Q: The target is a GIY-YIG catalytic domain-containing protein from Alcaligenaceae, possibly one domain of a longer chain: MLVTYIYVYKLNNGCYYVGRTTRPHRRYNQHETGKGSAWTRLHGGAVLVECIPKTVKDEDEADAAENIKTLQLMQRYGWQKVRGGWFCGVDEVQTEKNLRHHGVFDLVAFPPPNPRIR
The starting binder is a nanobody: QVQLVESVGGLVQPGDSLRLSCAASGPDFEFYIVAWFRQVPGKEREFVSHITVSGSTDYADSVEGRFTISRDSAKRTVYLQMNTLAPEDTAAYYCAAKFAGRSGLRNAKYFDSWGQGTLVTVSS

A model of the two together, with the target as the first chain:
Amino acid sequence: MLVTYIYVYKLNNGCYYVGRTTRPHRRYNQHETGKGSAWTRLHGGAVLVECIPKTVKDEDEADAAENIKTLQLMQRYGWQKVRGGWFCGVDEVQTEKNLRHHGVFDLVAFPPPNPRIR
Amino acid sequence: QVQLVESVGGLVQPGDSLRLSCAASGPDFEFYIVAWFRQVPGKEREFVSHITVSGSTDYADSVEGRFTISRDSAKRTVYLQMNTLAPEDTAAYYCAAKFAGRSGLRNAKYFDSWGQGTLVTVSS
């Protein structure tokens, strides 16, 4: 079993970034010093709003946890406003292609009308 | 993690139908691909069917046309309708789940979560 941290940054313009790390202190410093993702540098104003430990069996489950959080935020705030996991590129057209490639685009572009309890 | 519980299987006669359900507990079920596998003692687990997050389905050649997989996201349940059962369908049936976007949708080793299994016996 491994412990990984799923973290969420709120950015300017209603944007969000999701990542994961086994070393939350080091990753926090990278975002604070401007060495974080291209998405966080593009929008700026990063404020850590969530950092949750997850116990996982392996790296595949850690990836799943990060991607699920990314997709959940995409459902809530709009897929165009959120990046993370496998969907961490800045470009919107490429992000849509990537969501379609992984079979999850409809889940985030047309989310169910009933809110989920999360 | 997603936890999976199969319905009770059964003893049936050739030609009968049986419907299995796989109830999921835990968050995020909508992001998981769910599959059914089956196993005869002494053999490896065999792919039966899967249903993706978008609702696309796939079946092993041996069951196509007789079995139907479906999912009800509101109830967090996947069903396997098994029609025209034959003695060759006798096995322990397992539901399994994996996060969408991973390869190996027919390969048991890539599925992260497994039910306890349920026995289906088709008498001769």
How does it sit?

A: On a mostly helical face of the target, using all three binding loops (CDRs). Residues are numbered sequentially along each chain shown. In CDR3, the binder's F99 is buried among the target's A64, N67, I68, L71 and W86, while R102 forms a salt bridge with D60. In CDR1, F31 covers I68, L71, Q72 and L107, D28 hydrogen-bonds to Q72, and E30 pairs with R116. In CDR2, V53 rests on V104 and L107. All of this, poses and binding outcomes alike, is computed, and only experiments could confirm it.

Q: Start in CDR3. Would F99M+G101T help or hurt the interaction with the target?

A: Hurt, according to the prediction. F99 fills a greasy pocket, and G101 gives a backbone hydrogen bond to the target's H102. The mutant has no reliable pose, so its new contacts can't be read. Methionine is greasy but not aromatic, which may suit the pocket less well; the threonine could equally be at fault. The starting design stays the working design.

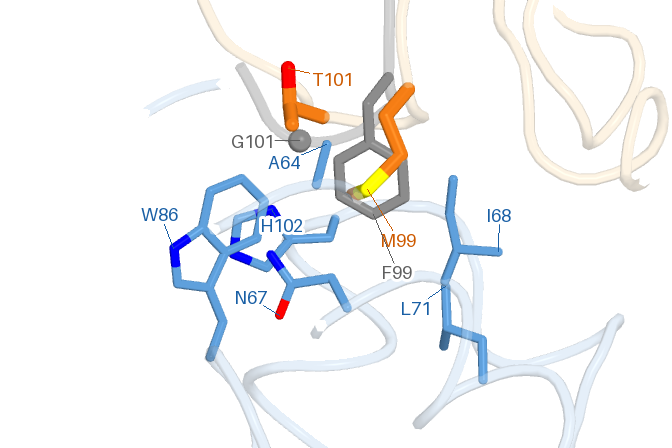
F99M+G101T near the target's A64, N67, I68, L71, W86 and H102, with the old side chains in gray, the new ones in orange and the target's residues in blue. These views use one predicted model apiece and draw its polar contacts as dashes; some don't hold up in repeat predictions, and the text doesn't count them.

Q: Will the target be bound less tightly after Y32F+S54D+D112S, one mutation in each CDR?

A: No, more tightly, by prediction. F32 still lies against the target's I68. D54 now packs against G103, which S54 only grazed. S112 gives up D112's backbone hydrogen bond to K57 and sits lightly by K57 and E61. Removing a negative charge near E61 may ease repulsion, but the three mutations came together, so none can claim the gain. All three enter the working design.

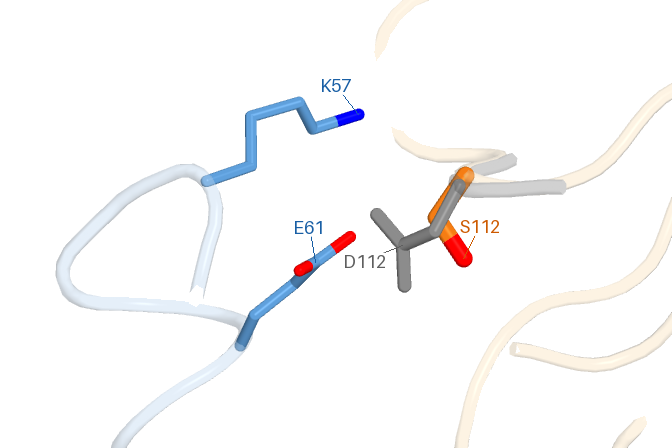
D112S beside the target's K57 and E61.

Q: Does the V53K+R102N mutant bind more tightly or more loosely than the working design?

A: More loosely, the model predicts. V53 in CDR2 packs against the target's L107, whereas K53 only skims G103, V104 and L107. In CDR3, N102 gains a hydrogen bond to the backbone of H101, where R102 had only brushed W86. That gain evidently doesn't compensate. A charged lysine is probably a poor partner for greasy L107. The working design is unchanged.

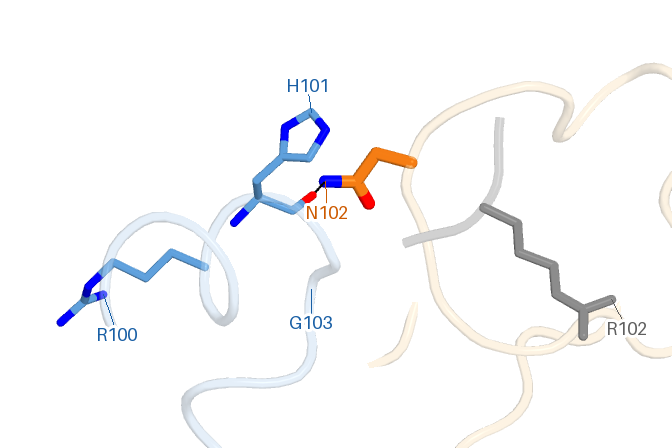
R102N near the target's R100, H101 and G103, with the old binder laid onto the new pose.

Q: Now CDR1. Would E30Q+F31L help or hurt?

A: Hurt, and badly, in the predictions. In the working design E30 hydrogen-bonds to the target's Q75, and F31 covers I68, L71 and L107. No trustworthy pose emerges for the mutant. Leucine keeps the grease but loses the aromatic ring, a likely weakness, though E30Q may share the blame. Neither mutation is kept.

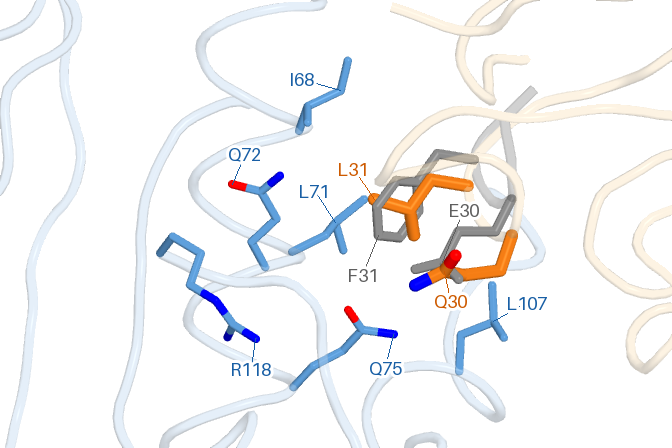
E30Q+F31L around the target's I68, L71, Q72, Q75, L107 and R118.

Q: Will the target be bound less tightly after D28Y+D54S?

A: Yes, less tightly, by prediction. Y28 isn't the obvious culprit: it keeps D28's packing on the target's I68 and its hydrogen bond to Q72, and adds packing on Q72. But S54 loses D54's contact with G103, and E30 loses its hydrogen bond to Q75. Those losses may explain the result. The working design keeps both aspartates.

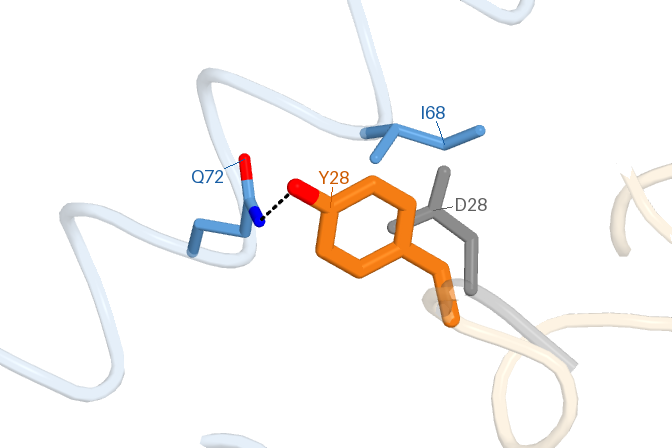
D28Y next to the target's I68 and Q72.

Q: Is the F99V+A100V mutant a tighter or a looser binder than the working design?

A: Looser, as modelled. V99 still touches the target's A64 and I68 but loses N67, L71 and W86. V100 packs on H102 and V104, which A100 barely met, and F31 picks up Q75 while E30 lets go of it. Valine is probably too small to fill the space phenylalanine occupied. Neither valine is carried forward.

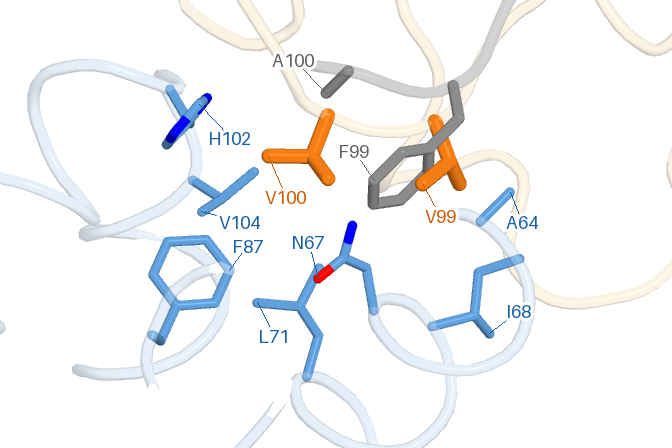
F99V+A100V near the target's A64, N67, I68, L71, F87, H102 and V104.

Q: Would D28L+R102Y+S112Q help or hurt the interaction?

A: Hurt, by a large predicted margin. D28 offers both packing on the target's I68 and a hydrogen bond to Q72; leucine can't make that bond through its side chain, which may matter. R102 and S112 make only light contacts, with W86 and with K57 and E61. With no dependable pose and three mutations at once, the cause stays open. The working design stands.

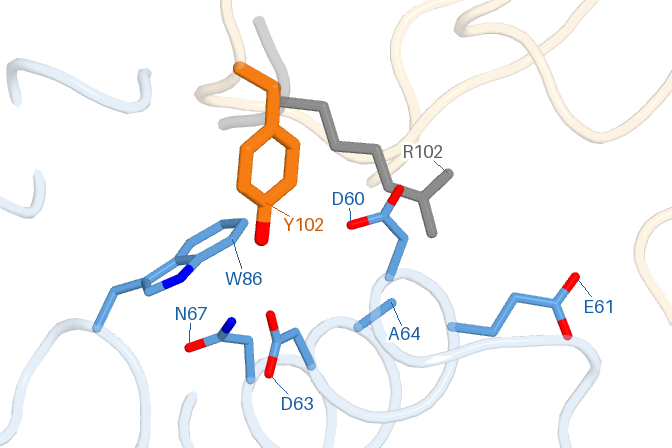
R102Y among the target's D60, E61, D63, A64, N67 and W86, with the mutant laid onto the earlier design's pose.

Q: Will the target be bound less tightly after E30I+D54E?

A: No, about equally tightly, by prediction. I30 gives up E30's hydrogen bond to the target's Q75 and only grazes Q75 and L107. E54 packs on G103 just as D54 did, which fits their shared negative charge. F31 also gains contact with Q72 and Q75, perhaps offsetting the lost bond. With no clear gain, the working design stays as it was.

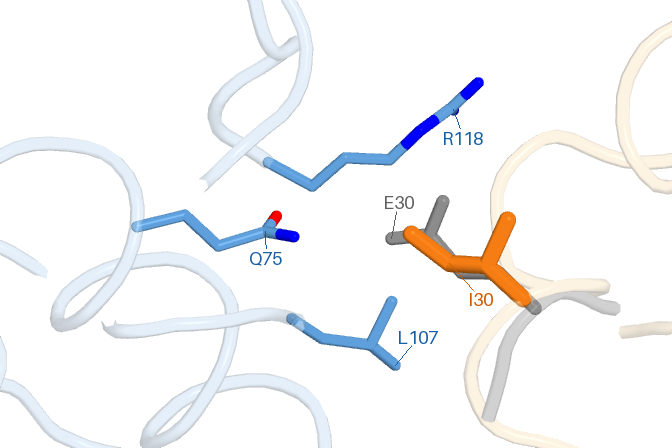
E30I near the target's Q75, L107 and R118.

Q: D28Y again, this time with D54L. Tighter or looser than the working design?

A: Much looser, the predictions say. D28Y with D54S was also worse, but less severely, so at position 54, beside that tyrosine, leucine looks a poorer choice than serine. Leucine has no polar group to replace the aspartate that packs on the target's G103. The pose is too uncertain to show more. Both mutations are dropped.

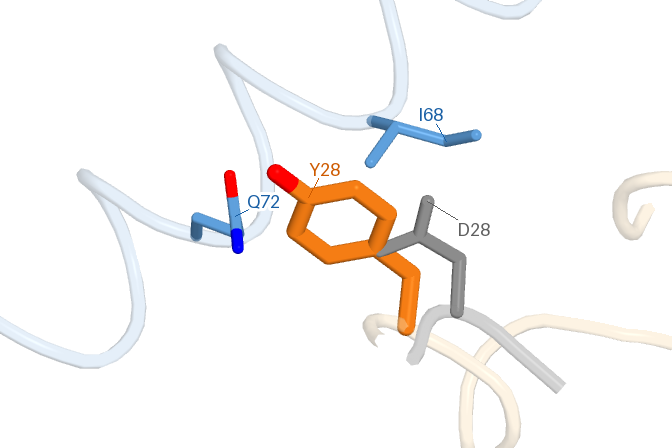
D28Y beside the target's I68 and Q72.

Q: Would F31Q+F99Y help or hurt?

A: Hurt severely, by prediction. These two phenylalanines supply much of the greasy contact: F31 on the target's I68, L71 and L107, F99 on A64, N67, I68, L71 and W86. Polar glutamine is a likely misfit at 31. Tyrosine keeps a ring at 99 but adds a hydroxyl that may be unwelcome there. The pose is unreliable, so the damage can't be divided between them. Both phenylalanines stay.

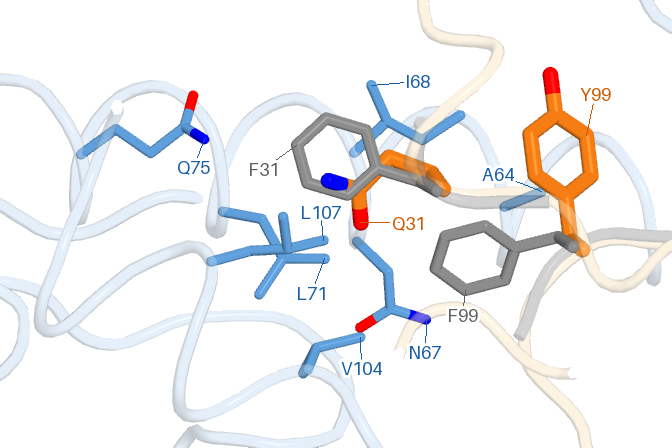
F31Q+F99Y near the target's A64, N67, I68, L71, Q75, V104 and L107, with the mutant laid onto the earlier design's pose.

Q: Will the target be bound less tightly after D28N+F31A?

A: Yes, far less tightly, as computed. Alanine is too small to cover the target's I68, L71 and L107 as F31 does, and that is the likelier problem. Asparagine is close to aspartate in size but lacks its charge, so D28N could contribute too. No confident structure separates them. The working design is untouched.

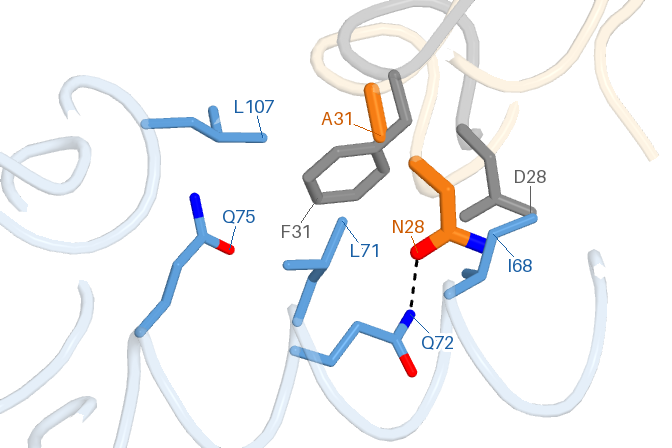
D28N+F31A around the target's I68, L71, Q72, Q75 and L107.

Q: Does E30I+F31Y give a tighter or a looser binder than the working design?

A: Tighter, by prediction. Y31 keeps F31's packing on the target's I68, L71 and L107, and adds contact with Q72 and Q75 plus a hydrogen bond to Q75. I30 trades E30's bond to Q75 for packing on L107, while D28 loses its bond to Q72. E30I was roughly neutral alongside D54E, which hints that tyrosine matters here without proving it. Both mutations join the working design.

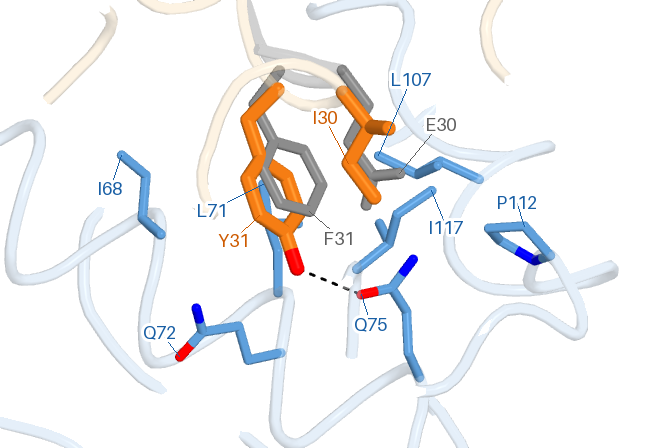
E30I+F31Y near the target's I68, L71, Q72, Q75, L107, P112 and I117.

Q: Would P27M+Y31R+F99I help or hurt the interaction?

A: Hurt, and heavily, in the model. P27 has no steady contact with the target, so attention falls on the other two. Arginine replaces the ring that covers I68, L71 and L107 with a flexible charged chain, and isoleucine removes the ring at 99. Either could be costly, but the pose is too unsure to tell. None of the three is kept.

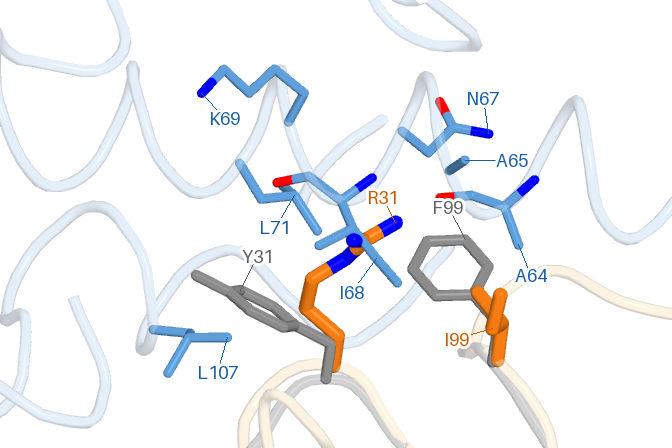
Y31R+F99I near the target's A64, A65, N67, I68, K69, L71 and L107, with the mutant laid onto the earlier design's pose.

Q: Will the target be bound less tightly after G101T+R102H?

A: Yes, less tightly, by prediction, though the contacts don't show why. T101 packs on the target's W86, which G101 only brushed along with H102, and H102 of the binder rests on the target's H101 just as R102 did. Both changes are left out.

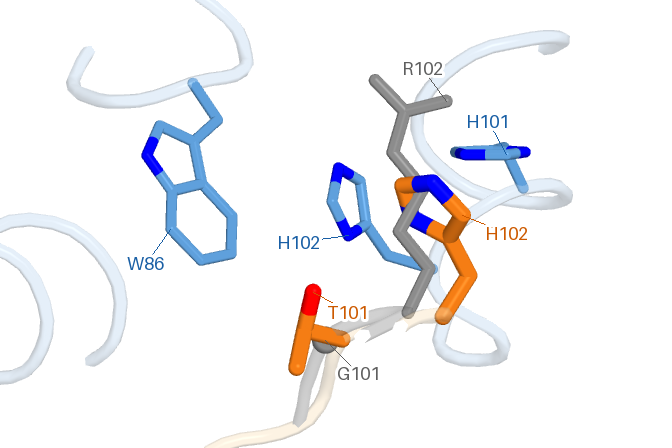
G101T+R102H near the target's W86, H101 and H102.

Q: Is the F32E+D54S mutant a tighter or a looser binder than the working design?

A: Far looser, the prediction says. F32 packs on the target's I68, and a charged glutamate is a poor match for that greasy residue; the target's own E61 is also close to this region. D54S gives up the side chain that packs on G103. No reliable pose assigns the shares. The working design keeps F32 and D54.

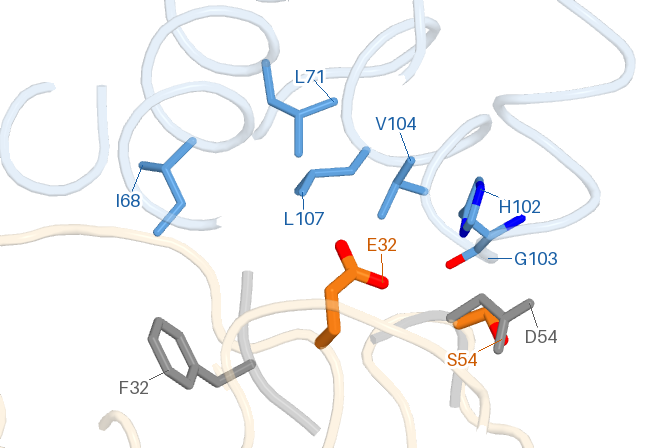
F32E+D54S near the target's I68, L71, H102, G103, V104 and L107, with the mutant laid onto the earlier design's pose.

Q: Would Y31K+S112D help or hurt?

A: Hurt, with a large predicted loss. Lysine has no ring to lay over the target's I68, L71 and L107. S112D brings back a negative charge near E61, which may repel it. The two can't be separated, and the pose is not dependable. Y31 and S112 remain.

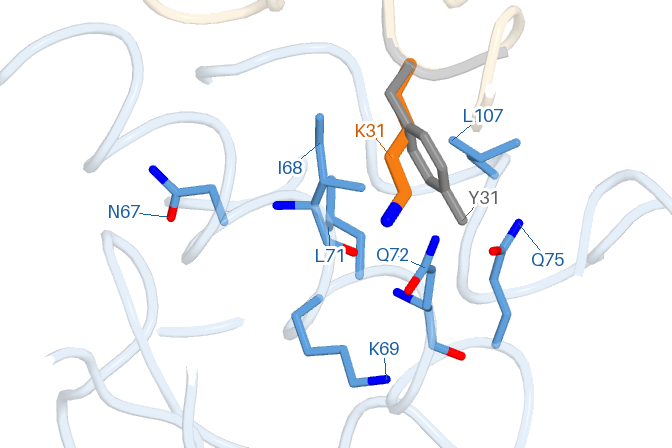
Y31K near the target's N67, I68, K69, L71, Q72, Q75 and L107, with the mutant laid onto the earlier design's pose.

Q: Will the target be bound less tightly after Y31L+A100G?

A: Yes, much less tightly, by prediction. Leucine is greasy but has neither the ring nor the hydroxyl of Y31, which hydrogen-bonds to the target's Q75. A100 only grazes W86, H102 and V104, so glycine gives up little direct contact, though it may loosen the loop. Without a firm pose, that stays an inference. The working design holds.

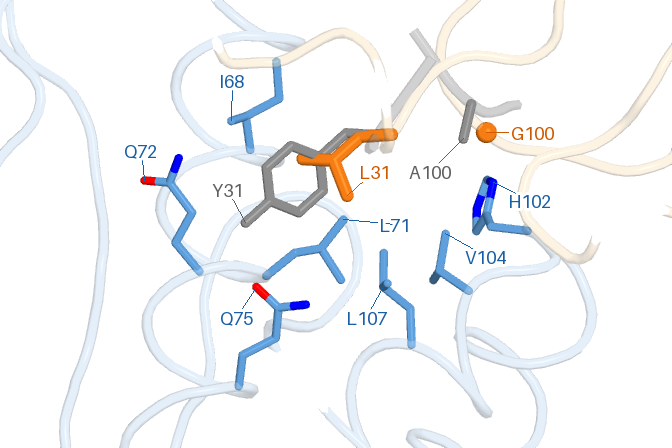
Y31L+A100G near the target's I68, L71, Q72, Q75, H102, V104 and L107.

Q: Does F32Y+Y110G bind more tightly or more loosely than the working design?

A: More tightly, by prediction. Y32 keeps the packing on the target's I68 and adds a hydrogen bond to E61, a plausible use for its hydroxyl. S112 also bonds to E61 and packs on it, and Q1 bonds to the backbone of T55. Y110 in CDR3 has no steady target contact before or after becoming glycine, so its part is unclear. Both mutations are adopted.

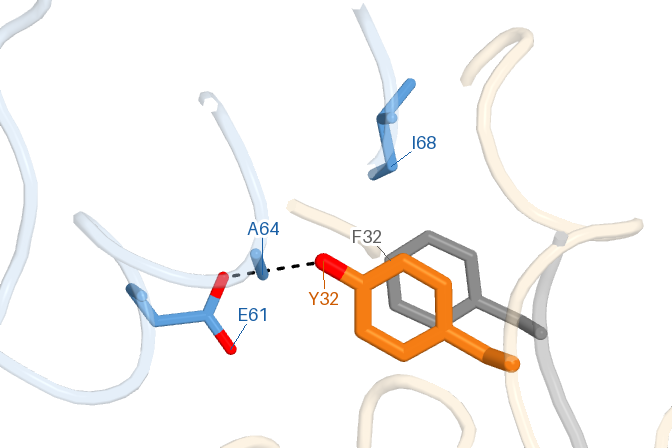
F32Y near the target's E61, A64 and I68.

Q: Which design ends up best, then?

A: This last one, predicted to bind far better than the start. It carries E30I, F31Y, S54D, Y110G and D112S, with position 32 back to its original tyrosine: QVQLVESVGGLVQPGDSLRLSCAASGPDFIYYIVAWFRQVPGKEREFVSHITVDGSTDYADSVEGRFTISRDSAKRTVYLQMNTLAPEDTAAYYCAAKFAGRSGLRNAKGFSSWGQGTLVTVSS

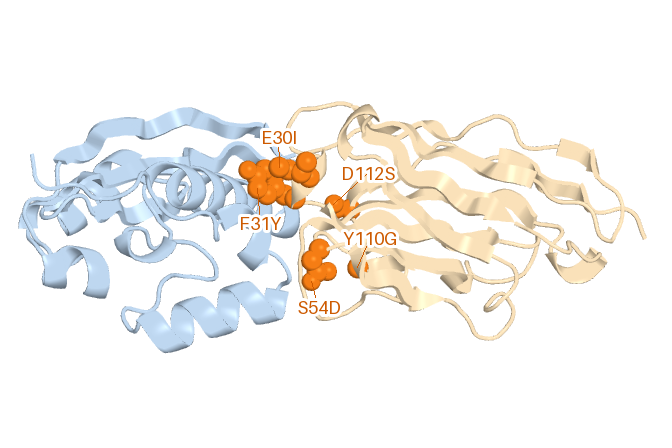
The whole final complex, with the target in pale blue, the binder in pale orange and the side chains that differ from the start as orange spheres.

Q: What does this target want from a binder?

A: The predictions favor aromatic side chains over its greasy helical patch. Position 99 wants phenylalanine: methionine, valine, tyrosine and isoleucine all came with losses, always alongside other mutations. Position 31 wants a ring, with tyrosine perhaps better than phenylalanine; leucine, alanine, glutamine, lysine and arginine all sat in mutants that fared far worse. The bond from Y31 to Q75 is absent from the final pose, so the packing is the safer lesson. Position 32 accepts phenylalanine or tyrosine against I68, and tyrosine can also reach E61; avoid glutamate.

Around that core, an acidic residue at 54 suits G103, and serine or leucine there looks worse. Aspartate is the safest choice at 28, and a small greasy valine at 53 suits L107 better than lysine seems to. Serine at 112 sits well by E61, where another negative charge is a risk. Position 30 tolerates isoleucine. In CDR3, changes at 100, 101 and 102 brought no gain, so leave them alone, though their separate effects remain unresolved.